Client: What is the target, and where is the site?

Consultant: It is a thioredoxin from the Bacteroidota/Chlorobiota group, a member of a family of small disulfide-exchange proteins. The site is mostly loops, with some helix at its edges.

Client: Here is the target sequence: MATSVNETYSEIINGTTPVLVDFSAEWCGPCKMMAPILKELHGMLGSAVRILKIDVDRNPKLAAQYNISGVPTLILFQSGKVLWRQSGVMPANQLVKVIKQHAVLAA
And here is the starting minibinder: DPLTPDERRFRRKYPFLFRVYRKIKRRIRRKGRWDRRAEREARRVKEQMGEKPRRLFLRIERRLRRRYQ

Here is the predicted structure of the unmutated complex.
């Protein structure tokens, strides 16, 4: 489920702007904690990173493609490559560190 | 090999969780018993769940534990 109605998932993860994808599900208790965290992250990084939320029940092929075995699972993409991934909830300040460590950020 | 009514409902409502559950069930059927690894894997699955899927899963798990004691 892309954040832009005019772009596909593939177009977004293949772009030069880093993309943090939150693989989640509506039945997932811990996944509810990620929404405020991702809002906070957006406040900190703005357009330097794109944030997507992908429902694993609505997108079973994507979940299988990236071997999602639990939710939430966070994956950082840039230029079509997986730069980092982790299962579980992660605070916004730690996500900022991860993104800066692994991705090339525009000014 | 046919699914129980609870398992069919779980598959329909929670396809992702059902895939994870099937891996656990296949291993237990091969081993013939509910062991410590099955216990850890089931706990990990339950930790992801909200109330509704958890209640249904607990019924499924209880039946499976009794079968493979």
């Amino acid at each position: 489920m892309a954040t832009s109605v005019n772009e596909t998932y593939s177009e977004i993860i293949n772009g030069t702007t880093p993309v943090l994808v939150d693989f989640s599900a509506e039945w997932c208790g811990p996944c509810k904690m990620m929404a405020p965290i991702l809002k906070e992250l957006h406040g900190m990084l703005g357009s330097a990173v794109r944030i997507l939320k992908i429902d694993v029940d609505r997108n079973p092929k994507l979940a299988a493609q990236y071997n999602i075995s639990g939710v939430p699972t966070l994956i950082l993409f840039q230029s079509g490559k997986v730069l980092w991934r982790q299962s579980g909830v992660m605070p916004a300040n730690q996500l900022v560190k991860v993104i800066k460590q692994h991705a090339v950020l525009a000014a | 090999d046919p699914l129980t009514p609870d398992e069919r409902r779980f598959r329909r409502k929670y396809p992702f969780l059902f895939r994870v559950y099937r891996k656990i069930k296949r291993r237990i059927r091969r081993k013939g018993r509910w062991d410590r690894r099955a216990e850890r894997e089931a706990r990990r699955v339950k930790e992801q769940m909200g109330e509704k899927p958890r209640r249904l899963f607990l019924r499924i798990e209880r039946r499976l534990r009794r079968r493979y004691q």
Which residues form the site?

Consultant: The target's W27, C28, V56, D57 and I68 through V71 lie in loops, and its G29, P30, P60 and A63 in helices. Every structure and binding effect here is computed, not measured.

Client: Binder F16, in helix 2, rests against target W27, V56, I68, S69 and G70, with a backbone hydrogen bond to D57. Is complex formation favoured or disfavoured by F16W?

Consultant: Disfavoured, by prediction. The mutant cannot be placed reliably on the target. The larger ring may lack room among its present neighbours.

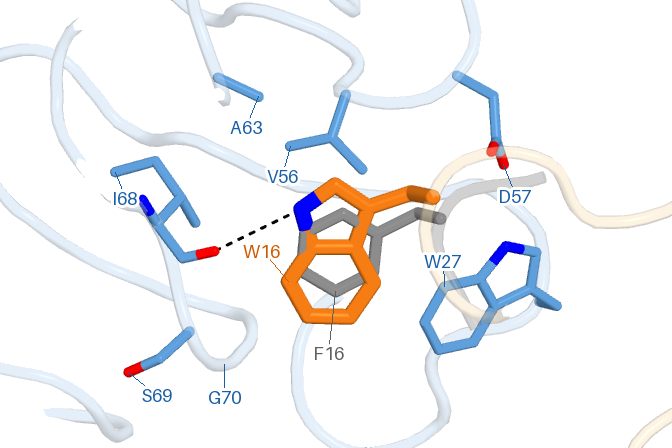
Close-up of F16W near target W27, V56, D57 and I68, with the old side chain gray, the new one orange and target residues blue. The close-ups each come from a single predicted structure, whose polar contacts are dashed; the text counts only contacts that most of the models share.

Client: Consider E47D, where the binder's helix 3 glutamate grazes target P30. Does it raise, lower or preserve binding?

Consultant: It is predicted to preserve it. Aspartate also grazes P30, so side-chain length seems unimportant. We keep the starting design.

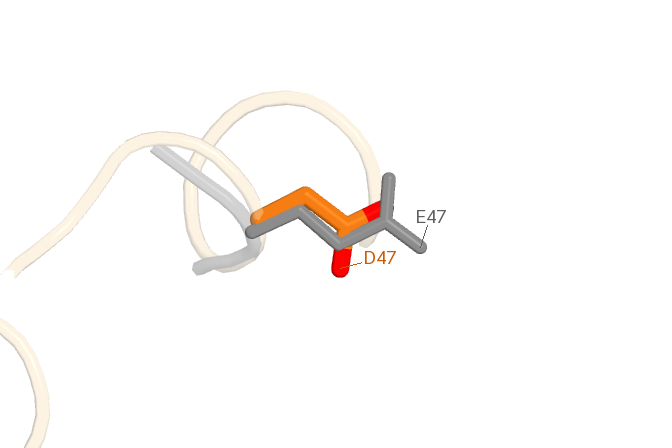
Close-up of E47D, with no target residue near enough to draw.

Client: What happens to binding with E47N, at the same spot beside P30?

Consultant: It is expected to stay put. The faint contact persists, suggesting the negative charge is dispensable. This swap is also left behind.

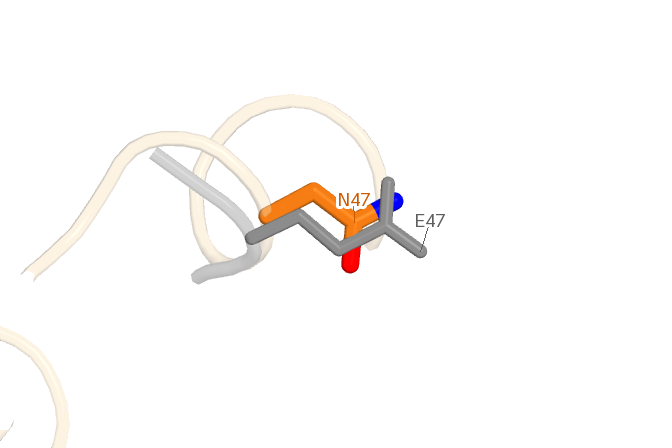
Close-up of E47N, with no target residue within drawing range.

Client: In the binder's helix 2, P15 leans on target D57 and L17 on W27. Does P15R/L17F favour or disfavour the complex?

Consultant: It strongly disfavours it in the prediction, and no dependable arrangement emerges. Losing proline's rigidity or adding bulk beside W27 could each be responsible.

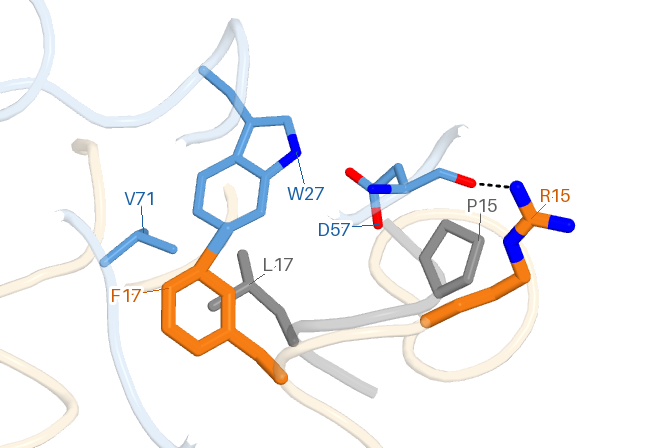
Close-up of P15R/L17F with target W27, D57 and V71.

Client: Consider P5E/Q48N. Binder P5 makes no lasting contact. Q48, in helix 3, lies against target G70, hydrogen-bonds to V71's backbone and pairs backbones with G29. Does binding rise, fall or hold?

Consultant: Predicted binding falls, and the placement becomes uncertain. Asparagine may be too short to reach V71, though P5E could contribute.

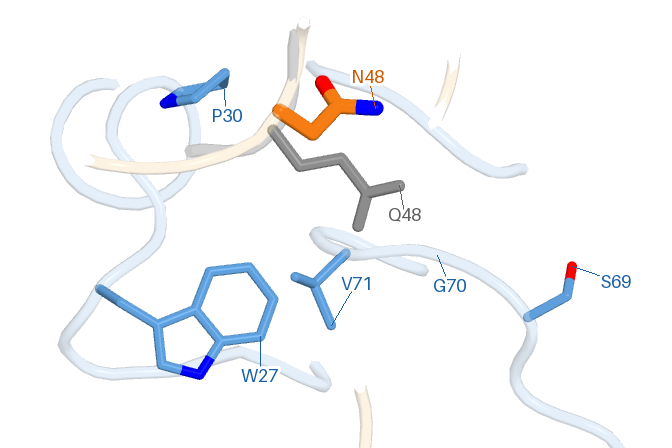
Close-up of Q48N with target P30, G70 and V71.

Client: Binder R19 brushes target A63, as E47 does P30. What happens with R19V/E47K?

Consultant: Modelled binding stays put. V19 loses the contact, K47 keeps its own, and binder R44 gains a hydrogen bond to target S69's backbone. Both swapped positions look peripheral, and we keep neither change.

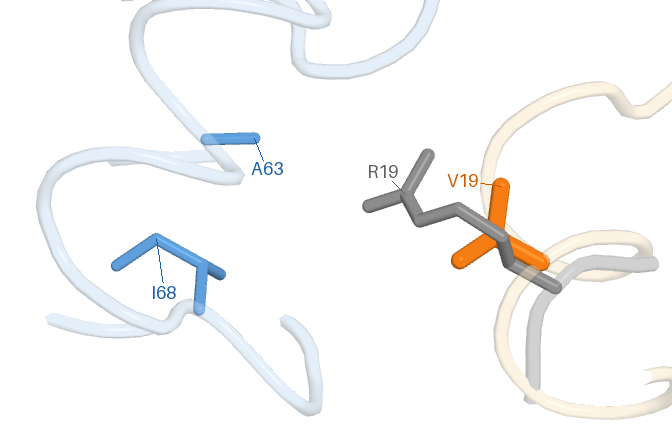
Close-up of R19V with target A63 and I68.

Client: Is the complex favoured or disfavoured by V45L/Q48N? Binder V45, in helix 3, has no regular target partner, while Q48 meets G29, G70 and V71.

Consultant: Disfavoured, as computed, with no trustworthy geometry. Both Q48N mutants fare worse, which casts suspicion on the shortened side chain without isolating it.

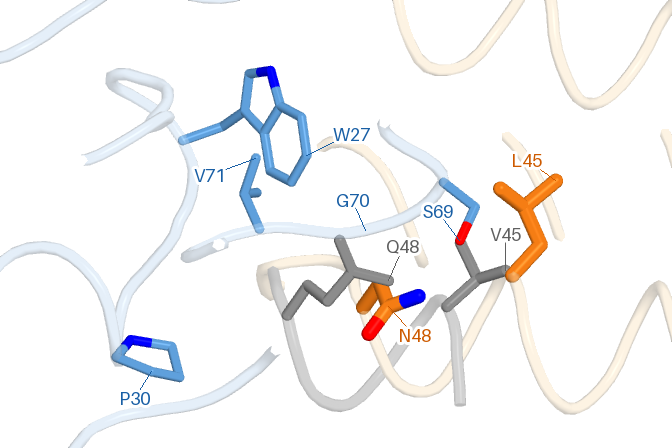
Close-up of V45L/Q48N with target P30, G70 and V71.

Client: Consider Q48M, replacing the glutamine that hydrogen-bonds to V71. Does it raise, lower or preserve binding?

Consultant: It raises predicted binding, making this the best design so far. M48 keeps the G29 backbone bond and trades the V71 hydrogen bond for nonpolar contact with V71, still lying against G70. The R44 bond to S69 also appears. A long, flexible, greasy chain probably suits this patch.

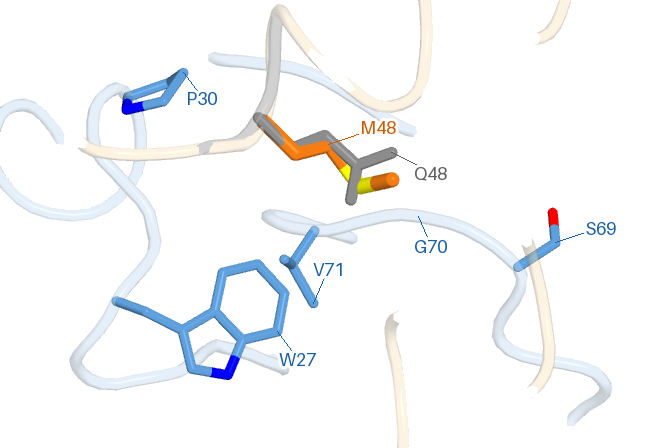
Close-up of Q48M with target S69, G70 and V71.

Client: Binder Y14, in a loop, rests on target W27, and M48 now covers G70 and V71. What happens with Y14W/M48P?

Consultant: Expected binding drops sharply, leaving no credible docked structure. Proline could distort helix 3 and its backbone bond to G29, while tryptophan could crowd W27.

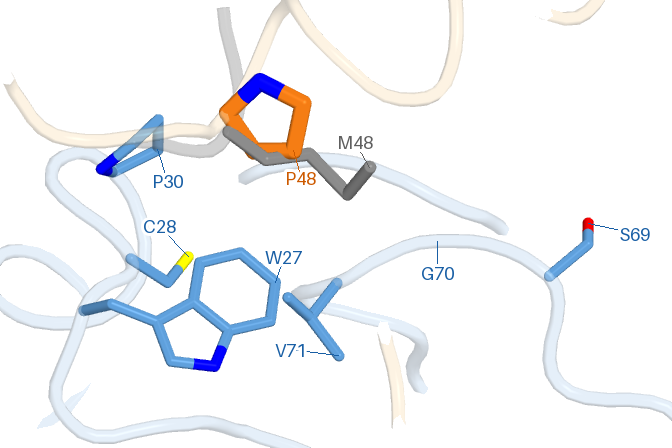
Close-up of M48P with target W27, P30, G70 and V71.

Client: Binder V45 stays clear of the target, and E47 only skims P30. Does V45M/E47A favour or disfavour the complex?

Consultant: It is predicted to favour it, so both swaps join Q48M in the best design so far. The contacts are unchanged and offer no explanation. Methionine and alanine are good helix formers and might steady helix 3.

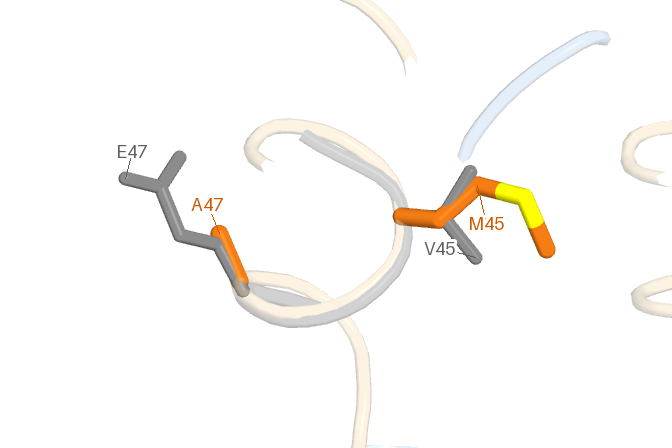
Close-up of V45M/E47A, with no target residue close enough to show.

Client: Consider L17W/R44S. Binder L17 touches target W27, and R44, in helix 3, bonds to S69's backbone. Does binding rise, fall or hold?

Consultant: It falls steeply in the prediction, and the binder's position is unresolved. Serine is probably too short to reach S69, and tryptophan may overfill the space beside W27. Either could matter.

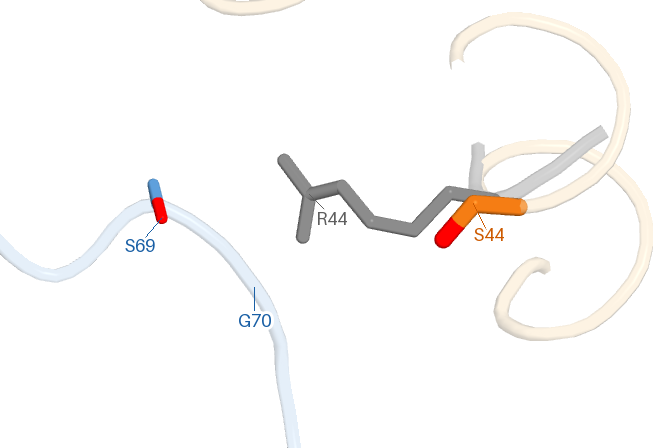
Close-up of R44S, laid onto the earlier design's pose, with target S69 and G70.

Client: What happens with Y14G/F16W? Binder Y14 sits against target W27, and F16 against W27, V56 and I68 through G70.

Consultant: Predicted binding goes up, and we carry both swaps forward. G14 only brushes W27 and D57, while W16 keeps phenylalanine's partners and the D57 backbone bond. Since F16W alone hurt the starting design, removing tyrosine may give the larger ring room, although the helix 3 swaps also distinguish these mutants.

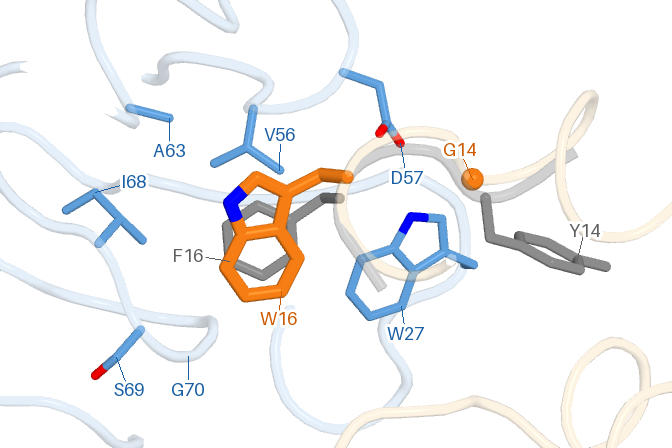
Close-up of Y14G/F16W with target W27, V56, D57 and I68.

Client: Is the complex favoured or disfavoured by L17F/M48L? Binder L17 meets target W27, and M48 meets G29, G70 and V71.

Consultant: Heavily disfavoured, by prediction. F17 reaches W27, C28 and V71, and binder F10 and K13 now engage W27, but W16 loses it. L48 keeps only the G29 backbone bond. The new contacts apparently fail to repay those losses, and neither swap can be blamed alone.

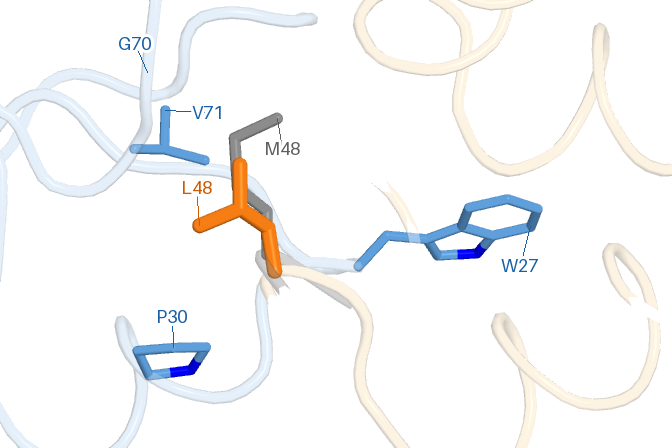
Close-up of M48L with target W27, G70 and V71.

Client: Consider M48F, again replacing the methionine over G70 and V71. Does it raise, lower or preserve binding?

Consultant: It greatly lowers computed binding, with no convincing fit. Being nonpolar is evidently not enough. A rigid ring probably cannot follow this surface as a slender chain can.

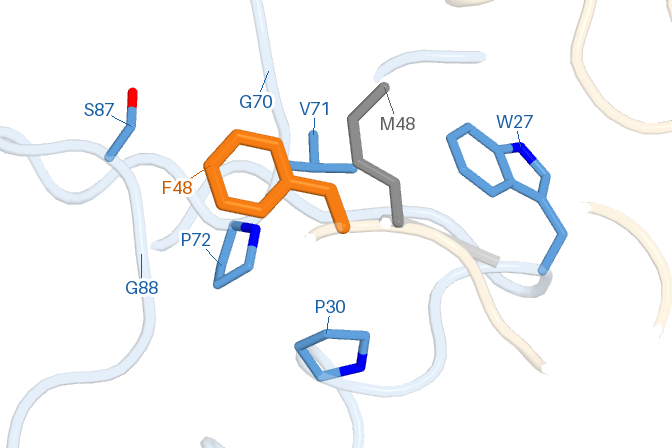
Close-up of M48F with target G70, V71, P72 and S87.

Client: Binder G50, in a loop, forms a backbone-to-backbone hydrogen bond with target W27. What happens with G50S?

Consultant: Binding is expected to stay put. Serine keeps that bond and adds another to W27's backbone, perhaps offset by the cost of shedding water. We retain glycine.

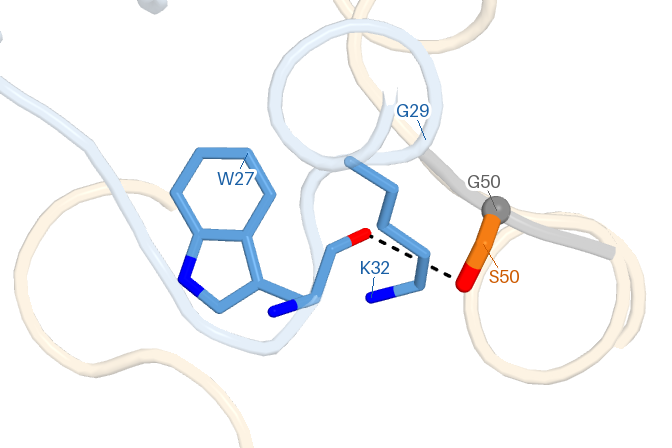
Close-up of G50S with target W27, G29 and K32.

Client: In that binder loop, M49 lightly touches target W27 and G29. Does M49I favour or disfavour the complex?

Consultant: It markedly disfavours it in the prediction. I49 keeps those light contacts, but binder P53 loses W27. Branching next to the backbone may reshape the loop and displace helix 4.

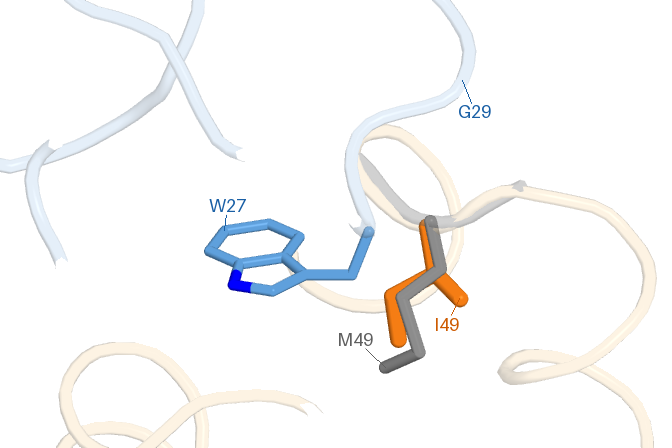
Close-up of M49I with target W27 and G29.

Client: Consider R19K/G50P. Binder R19 now skims target P60, and G50 bonds to W27's backbone. Does binding rise, fall or hold?

Consultant: Predicted binding falls a long way, and the binding mode is undefined. Proline is the likelier cause, since it lacks a backbone NH and restricts the loop, whereas position 19 tolerated valine in an earlier pair.

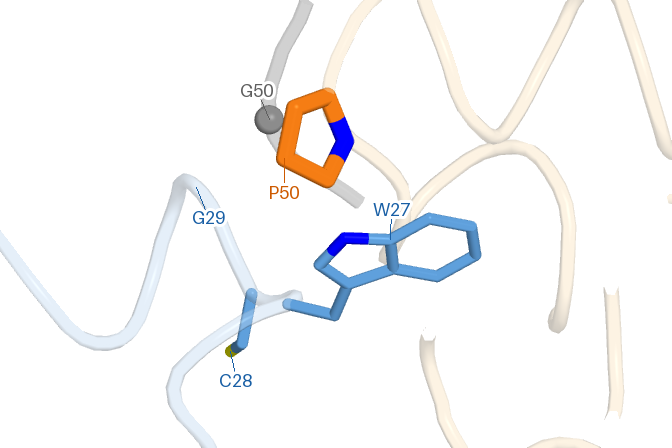
Close-up of G50P with target W27, C28 and G29.

Client: Binder P53, in helix 4, lies against target W27. What happens with P53T?

Consultant: Modelled binding stays put. Threonine maintains the contact, so a compact side chain may suffice. Proline stays.

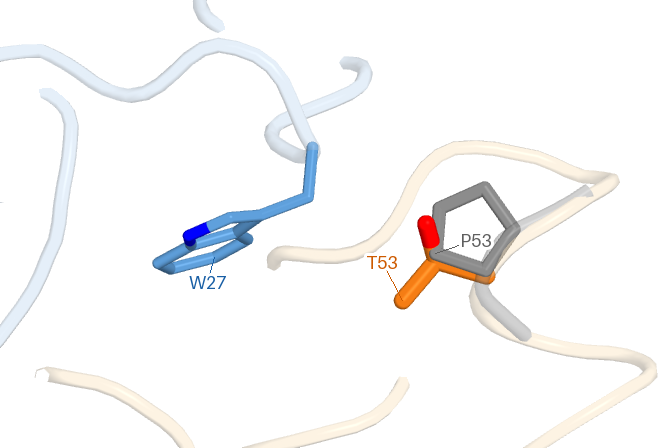
Close-up of P53T with target W27.

Client: Binder G14 just grazes target W27 and D57. Is the complex favoured or disfavoured by G14F?

Consultant: Strongly disfavoured, as predicted binding goes. F14 makes fuller contact with W27 but no longer touches D57. This fits the idea that a ring at 14 is tolerated beside F16 but crowds W16. The loop may also need glycine's flexibility.

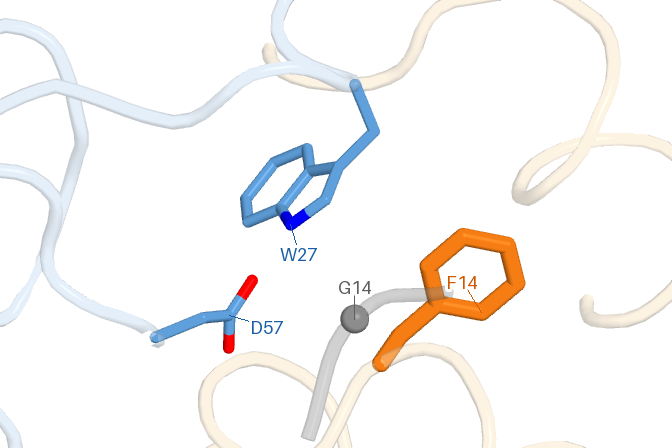
Close-up of G14F with target W27 and D57.

Client: Which design comes out best overall?

Consultant: Y14G/F16W/V45M/E47A/Q48M, which has a confidently modelled interface and is predicted to bind far better than the start. Its sequence is: DPLTPDERRFRRKGPWLFRVYRKIKRRIRRKGRWDRRAEREARRMKAMMGEKPRRLFLRIERRLRRRYQ

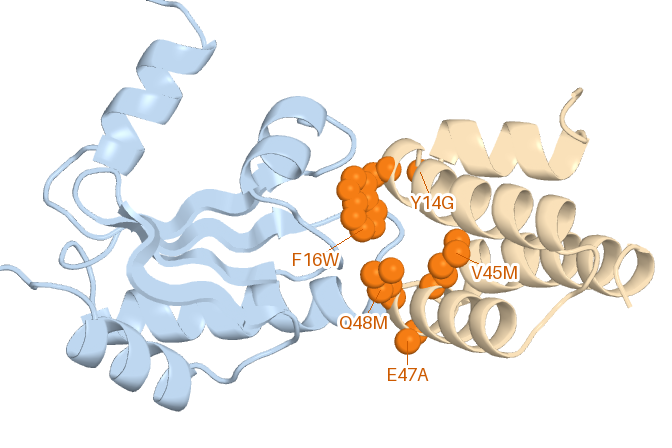
The whole final complex, with the target pale blue, the binder pale orange and side chains that differ from the start as orange spheres.

Client: So what does this target want from a binder?

Consultant: The predictions favour surrounding the target's W27 while hydrogen-bonding to the nearby backbone. Binder 16 supplies an aromatic against W27, V56 and I68 through G70, best as tryptophan paired with glycine at 14. P15 meets D57, while L17 and a compact residue at 53 flank W27. Position 48 prefers methionine over G70 and V71, and R44 reaches S69's backbone. The backbones of 48 and 50 bond to G29 and W27, with glycine or serine acceptable at 50. Positions 19 and 47 look permissive, though M45 and A47 help as a pair.

The predictions discourage a ring at 14 alongside W16, phenylalanine at 48 and isoleucine at 49. Aromatics at 17, asparagine or leucine at 48, and proline at 48 or 50 also look best avoided, though each appears only alongside another swap.